# Mutating a nanobody against a Saccharopolyspora subtilisin inhibitor domain-containing protein

The target is a subtilisin inhibitor domain-containing protein from Saccharopolyspora: MAALLLTPAMANATATTSHLTLTIASKNRAEEPRTVQLRCEPTGGTHPKAAEACKTLLAAGGNFDQIGQSQTGAQCTMVLRPVIASAHGTWQGKPVHFDKEFGNSCQATSNLGTVFDF

The starting nanobody, numbered sequentially rather than by an antibody scheme: DVQLVESGGGLVQPGGSLRLSCAASGRTISDYLMGWFRQAPGKAREFVVAIGPVGGTFDAVSLEGRFTISRDNAKNTVYLQINSLRPEDTAVYYCASAEIRDEILVPAPSDWDYWGQGTLVTVSS

Co-folded model of the target and the binder:
């Protein structure tokens, strides 16, 4: 009698994926962009604050334009050093394409919270 | 050369609102940092707000969010919406522009390239 035993990885094999490549790049300087991978449900990737970032994105329903509604205000220096914050990949199985310019990296973090705090 | 012309100044009551316009000519403003400064009688020119080409803003914290900048690139115009006006907001308001580059110290007037002639806002009871 052949026993077919499947199962142990069921919780880890969900069809829905949330895997984002997040990048902060200087607009005007030829510096290496900072890039991390973020996975949610379950939390993972190379993001240094992945758990907080996932919580923020889940609260915003994966909509990067809604993240600023929940962020703690912080004062940034008023020096122009433009950066582009980008997110590409999938959120709960659906494609994501987000690009937004900020006057400096502090403004990017102030508006997008821990998601772009790396 | 970029020429900047402010309009919309005038006499307003405390608690009221006013919208200033800054019409640009000579060049399009789509690639410029645009901003507003003000100068009250006997005081130095003071930074109010600025907006980058894609909409990122810098705001003077002491103004408590009462000042909102916007731009309309199709009309080559920048606006300043002033709400909850107070007598201490009485000043000549100047529009300014700067070519985009790293290391602009936004509140510093010396880092800005072009200036309008100003429009007077008077807030009185």

All structures and binding outcomes here come from computation, not measurement.

## G56->N

Binder G56 sits in CDR2 and has no persistent contact with the target. The mutation gives it a polar amide side chain, and the prediction is that G56->N enhances binding.

N56 now rests against target G103, and binder E103 and V106 pick up target V79. Meanwhile binder D102 loses its hydrogen bond to target N28 and its salt bridge to target R29, and binder E103 loses its main-chain hydrogen bond to target L80. The added packing apparently outweighs these polar losses. This mutant becomes the current lead.

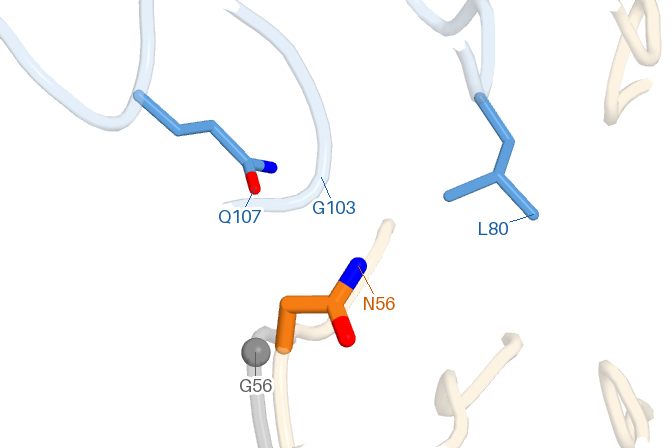
G56->N near target L80, G103 and Q107, with the old residue in gray, the new one in orange and target residues in blue. Dashes in these pictures mark polar contacts in a single prediction; the discussion ignores those that don't recur across predictions.

## D59->M and D102->E

Binder D59 in CDR2 grazes target M78, while D102 in CDR3 only brushes target N28, L80, R81 and P82. Relative to the current lead, D59->M with D102->E makes the predicted interaction stronger.

M59 stays at the fringe of target T72 and M78, but E102 settles against target N28 and R29. Glutamate's extra methylene plausibly helps it reach that polar, positively charged loop, although the two mutations cannot be credited separately. Both are carried forward.

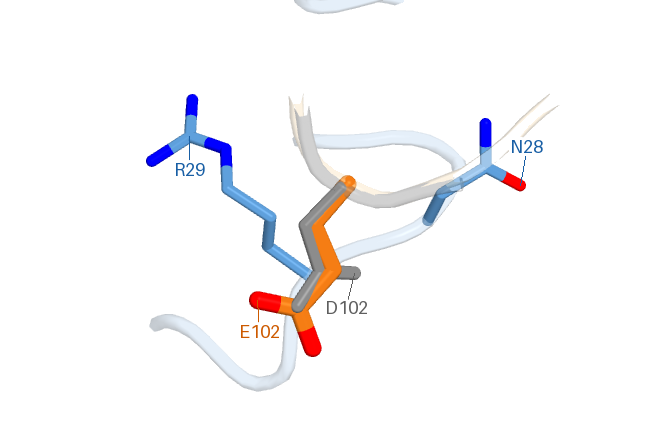
D102->E with target N28 and R29.

## L33->S

Binder L33 in CDR1 lies against target L80, leucine on leucine. If the binder takes on L33->S, its engagement with the target is expected to be severely impaired.

The mutant has no reliable modelled placement, so there are no new contacts to read. I suspect that a small polar serine cannot cover target L80, and it may also leave the neighbouring binder loops less supported. L33 stays.

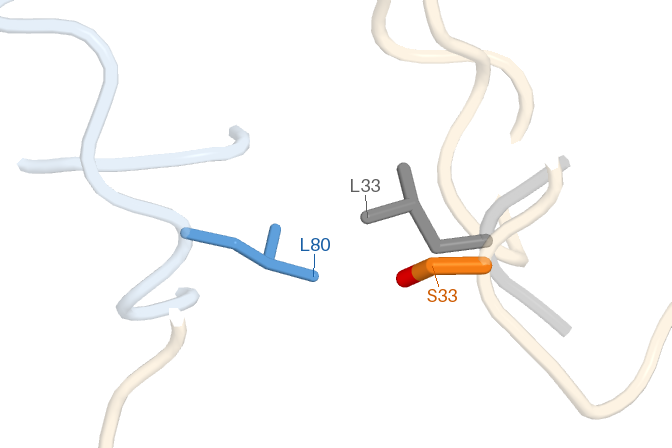
L33->S with target L80.

## T57->A

Binder T57 in CDR2 hydrogen-bonds to target Q107 through its backbone. For T57->A, the computed verdict is essentially no effect on binding.

A57 makes the same bond. Since the main chain does the work, threonine's hydroxyl and branching seem dispensable. The current lead keeps T57.

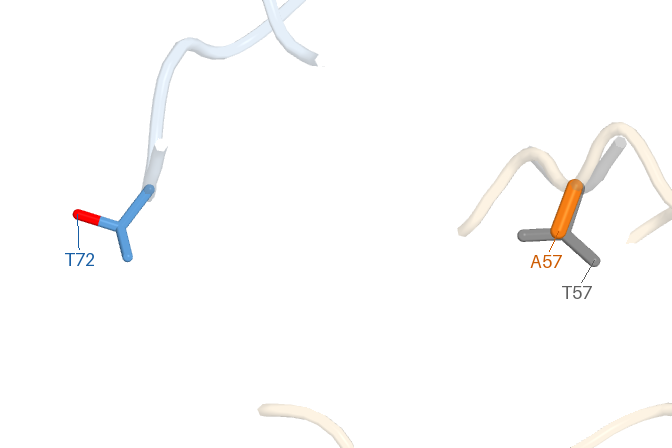
T57->A with target T72.

## P107->G

The ring of binder P107, in CDR3, leans on target M78. Compared with the current lead, P107->G leaves the modelled interaction neither stronger nor weaker.

G107 hardly reaches target M78, while binder framework residue V61 gains contact with target Q75. That gain may offset the loss, or other binder residues may already cover the methionine well enough. The mutation is not adopted.

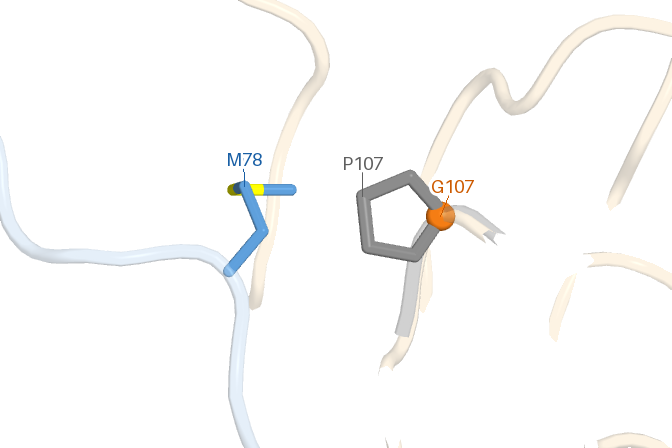
P107->G with target M78.

## G52->S

Binder G52 in CDR2 makes no lasting contact with the target. With G52->S, engagement is expected to be enhanced.

S52 itself only skims target L80. The more telling change is at binder N56, which now contacts target F102 and hydrogen-bonds to the backbone of target G103. Serine allows fewer backbone conformations than glycine, so it may steady CDR2 in a shape that presents N56 well. This mutant becomes the current lead.

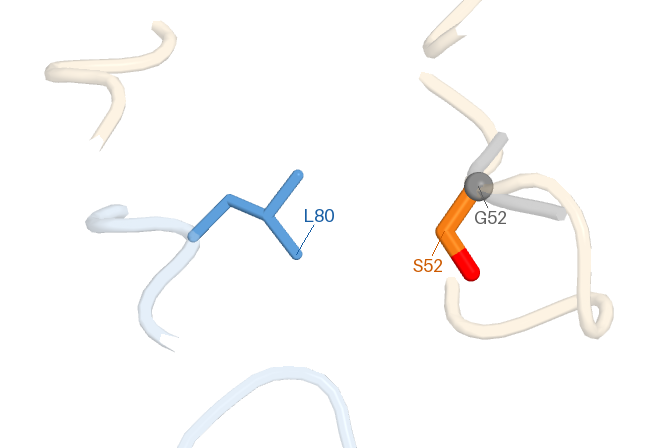
G52->S with target L80.

## N56->S and T57->K

Binder N56 lies against target F102 and G103 and bonds to the latter's backbone, while the main chain of binder T57 bonds to target Q107. The prediction for N56->S with T57->K is that binding stays about the same.

S56 gives up the packing but keeps the hydrogen bond, and K57 keeps the backbone link. A small polar side chain therefore looks adequate at 56, unless the lysine is masking a cost. Neither mutation is kept.

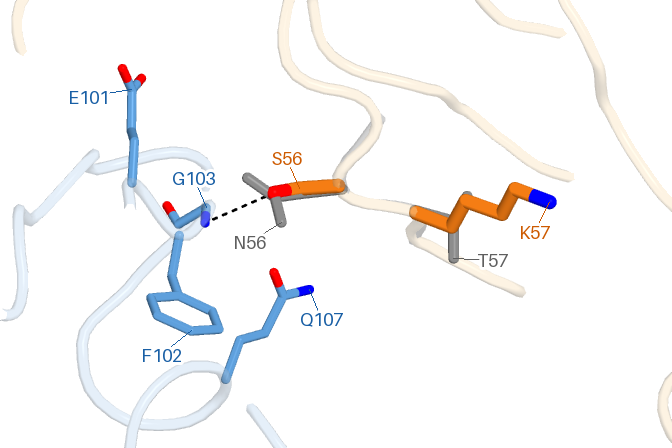
N56->S and T57->K with target E101, F102, G103 and Q107.

## L33->M and L105->Y

Binder L33 contacts target L80, and L105 in CDR3 lightly touches target M78 and V79. Against the current lead, L33->M with L105->Y makes the computed interaction weaker.

M33 still meets target L80 and Y105 sits against target V79, but binder V106 loses its contact with target L80. Either the more flexible methionine or the bulkier tyrosine could be disturbing the fit along this hydrophobic stretch. Both leucines remain.

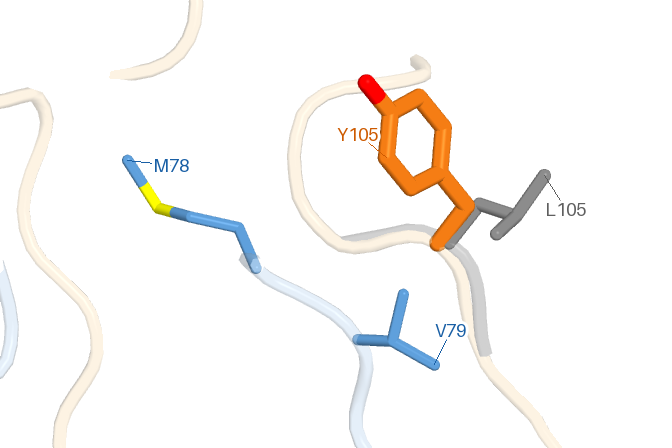
L105->Y with target M78 and V79.

## V54->A

Binder V54 in CDR2 rests on target E101. If it is trimmed by V54->A, engagement with the target is predicted to be preserved.

A54 still reaches target E101, and binder N56 gains a hydrogen bond to that residue's backbone, while binder E102 slips off target N28. These shifts may roughly cancel, and valine's extra bulk appears unnecessary. The current lead is unchanged.

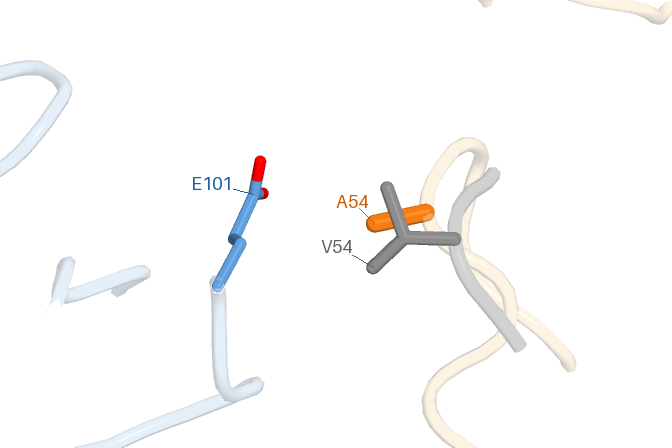
V54->A with target E101.

## A108->S

Binder A108 in CDR3 has no regular partner on the target. The computed call on A108->S is that it does nothing appreciable to binding.

S108 finds no partner either, so the added hydroxyl presumably lies too far from the target to matter. A108 is retained.

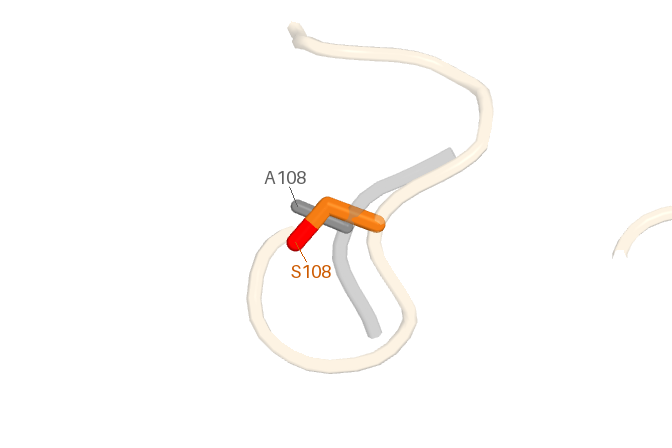
A108->S, with no target residue close enough to be drawn.

## N56->L

Binder N56 touches target F102 and G103, with its amide bonded to the G103 backbone. Leucine is similar in size but nonpolar. Relative to the current lead, N56->L weakens the predicted interaction.

L56 lies against target E101 and F102, and its side chain cannot make the hydrogen bond. Its neighbours suffer too: binder T57 loses its bond to target Q107, and binder F58 comes away from target G103 and Q107. My reading is that a polar group at 56 helps hold this part of CDR2 in place, which fits the tolerance for serine. N56 stays.

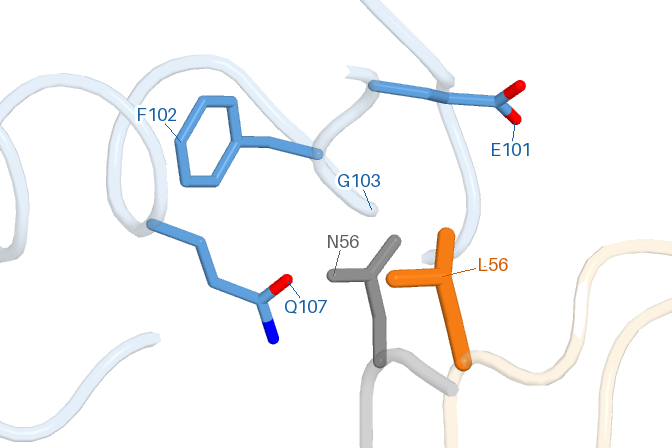
N56->L with target E101, F102, G103 and Q107.

## L105->M

Binder L105 makes only glancing contact with target M78 and V79. Should the binder take on L105->M, its engagement is expected to hold steady.

M105 fits more closely against target V79, to no evident benefit. Tyrosine makes that contact too, in a mutant that fares worse, so extra packing from here seems to be worth little. The mutation is left out.

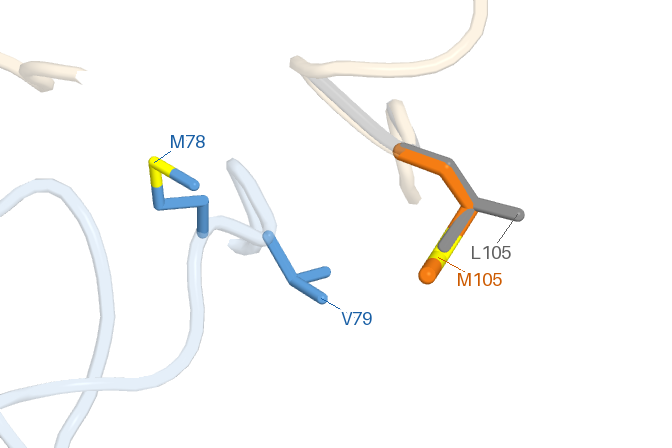
L105->M with target M78 and V79.

## V54->K and I104->M

Binder V54 touches target E101. Binder I104, in CDR3, both nestles against target L80 and shares a main-chain hydrogen bond with it. The prediction for V54->K with I104->M is a large reduction in binding.

Both new residues keep those contacts, and K54 forms no salt bridge with target E101. Binder N56 switches its hydrogen bond from the backbone of target G103 to that of E101, and binder V106 loses target V79. These modest shifts do not explain so large a drop. Losing isoleucine's branched shape is one suspect, but tolerance for alanine at 54 does not clear the much longer lysine. Neither is carried forward.

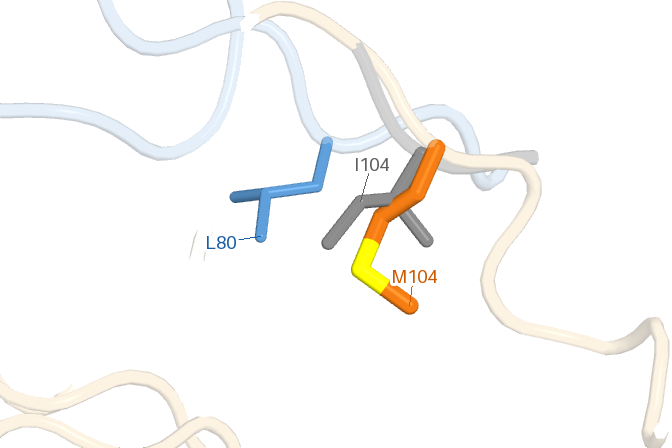
I104->M with target L80.

## L33->V and N56->L

Binder L33 covers target L80, while N56 contacts target F102 and hydrogen-bonds to target G103. Compared with the current lead, L33->V with N56->L makes the modelled interaction weaker.

The shorter V33 scarcely reaches target L80. L56 again shifts to target E101 and F102, with the same losses at binder T57 and F58. Because N56->L is unfavourable alone, it could account for the result, and the valine's share is uncertain. Both mutations are dropped.

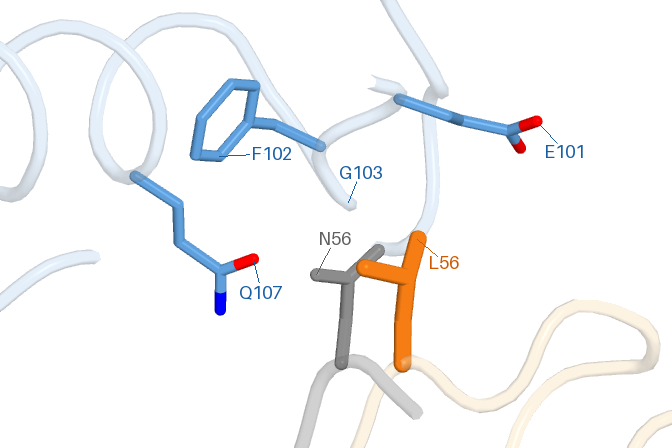
N56->L in the double mutant, with target E101, F102, G103 and Q107.

## S52->T

Binder S52 sits just within reach of target L80. With the extra methyl group of S52->T, engagement is predicted to be preserved.

T52 makes fuller contact with target L80, and binder N56 gains a bond to the backbone of target E101, but binder V106 loses target V79. The trade looks roughly even, and S52 stays.

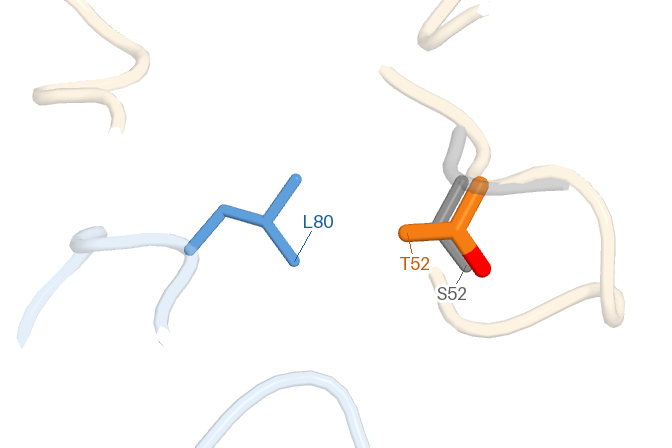
S52->T with target L80.

## The resulting design

The best design overall carries G52->S, G56->N, D59->M and D102->E. It is predicted to bind far better than the starting nanobody, with moderate confidence in the modelled interface.

Its sequence: DVQLVESGGGLVQPGGSLRLSCAASGRTISDYLMGWFRQAPGKAREFVVAISPVGNTFMAVSLEGRFTISRDNAKNTVYLQINSLRPEDTAVYYCASAEIREEILVPAPSDWDYWGQGTLVTVSS

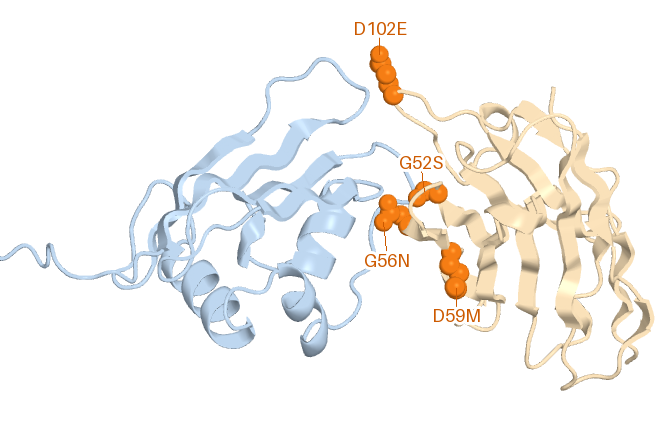
The whole final complex, with the target in pale blue, the binder in pale orange and the side chains that differ from the start as orange spheres.

## What this target wants from a binder

The predictions favor hydrophobic cover over the target's M78, V79 and L80 loop, supplied by binder L33, F47, F58, I104 and V106, with the last two also pairing with its backbone. Leucine is the preferred residue among those tried at 33, and isoleucine is the safer choice at 104. The case for F47, F58 and V106 rests on contacts alone, since they are never mutated.

Around target F102, G103 and Q107, the models favor a compact hydrogen-bonding side chain at binder 56, supported by serine or threonine at 52. At the charged edge, binder E103 forms a salt bridge with target R81, and binder E102 reaches target N28 and R29, though its benefit is seen only together with M59.

Binder positions 54, 57, 105, 107 and 108 accept the single mutations tried without predicted gain. The predictions argue against serine at 33 and leucine at 56, and against the pairs L33->M with L105->Y and V54->K with I104->M, where the mutated residues stay in contact with the target yet the design fares worse.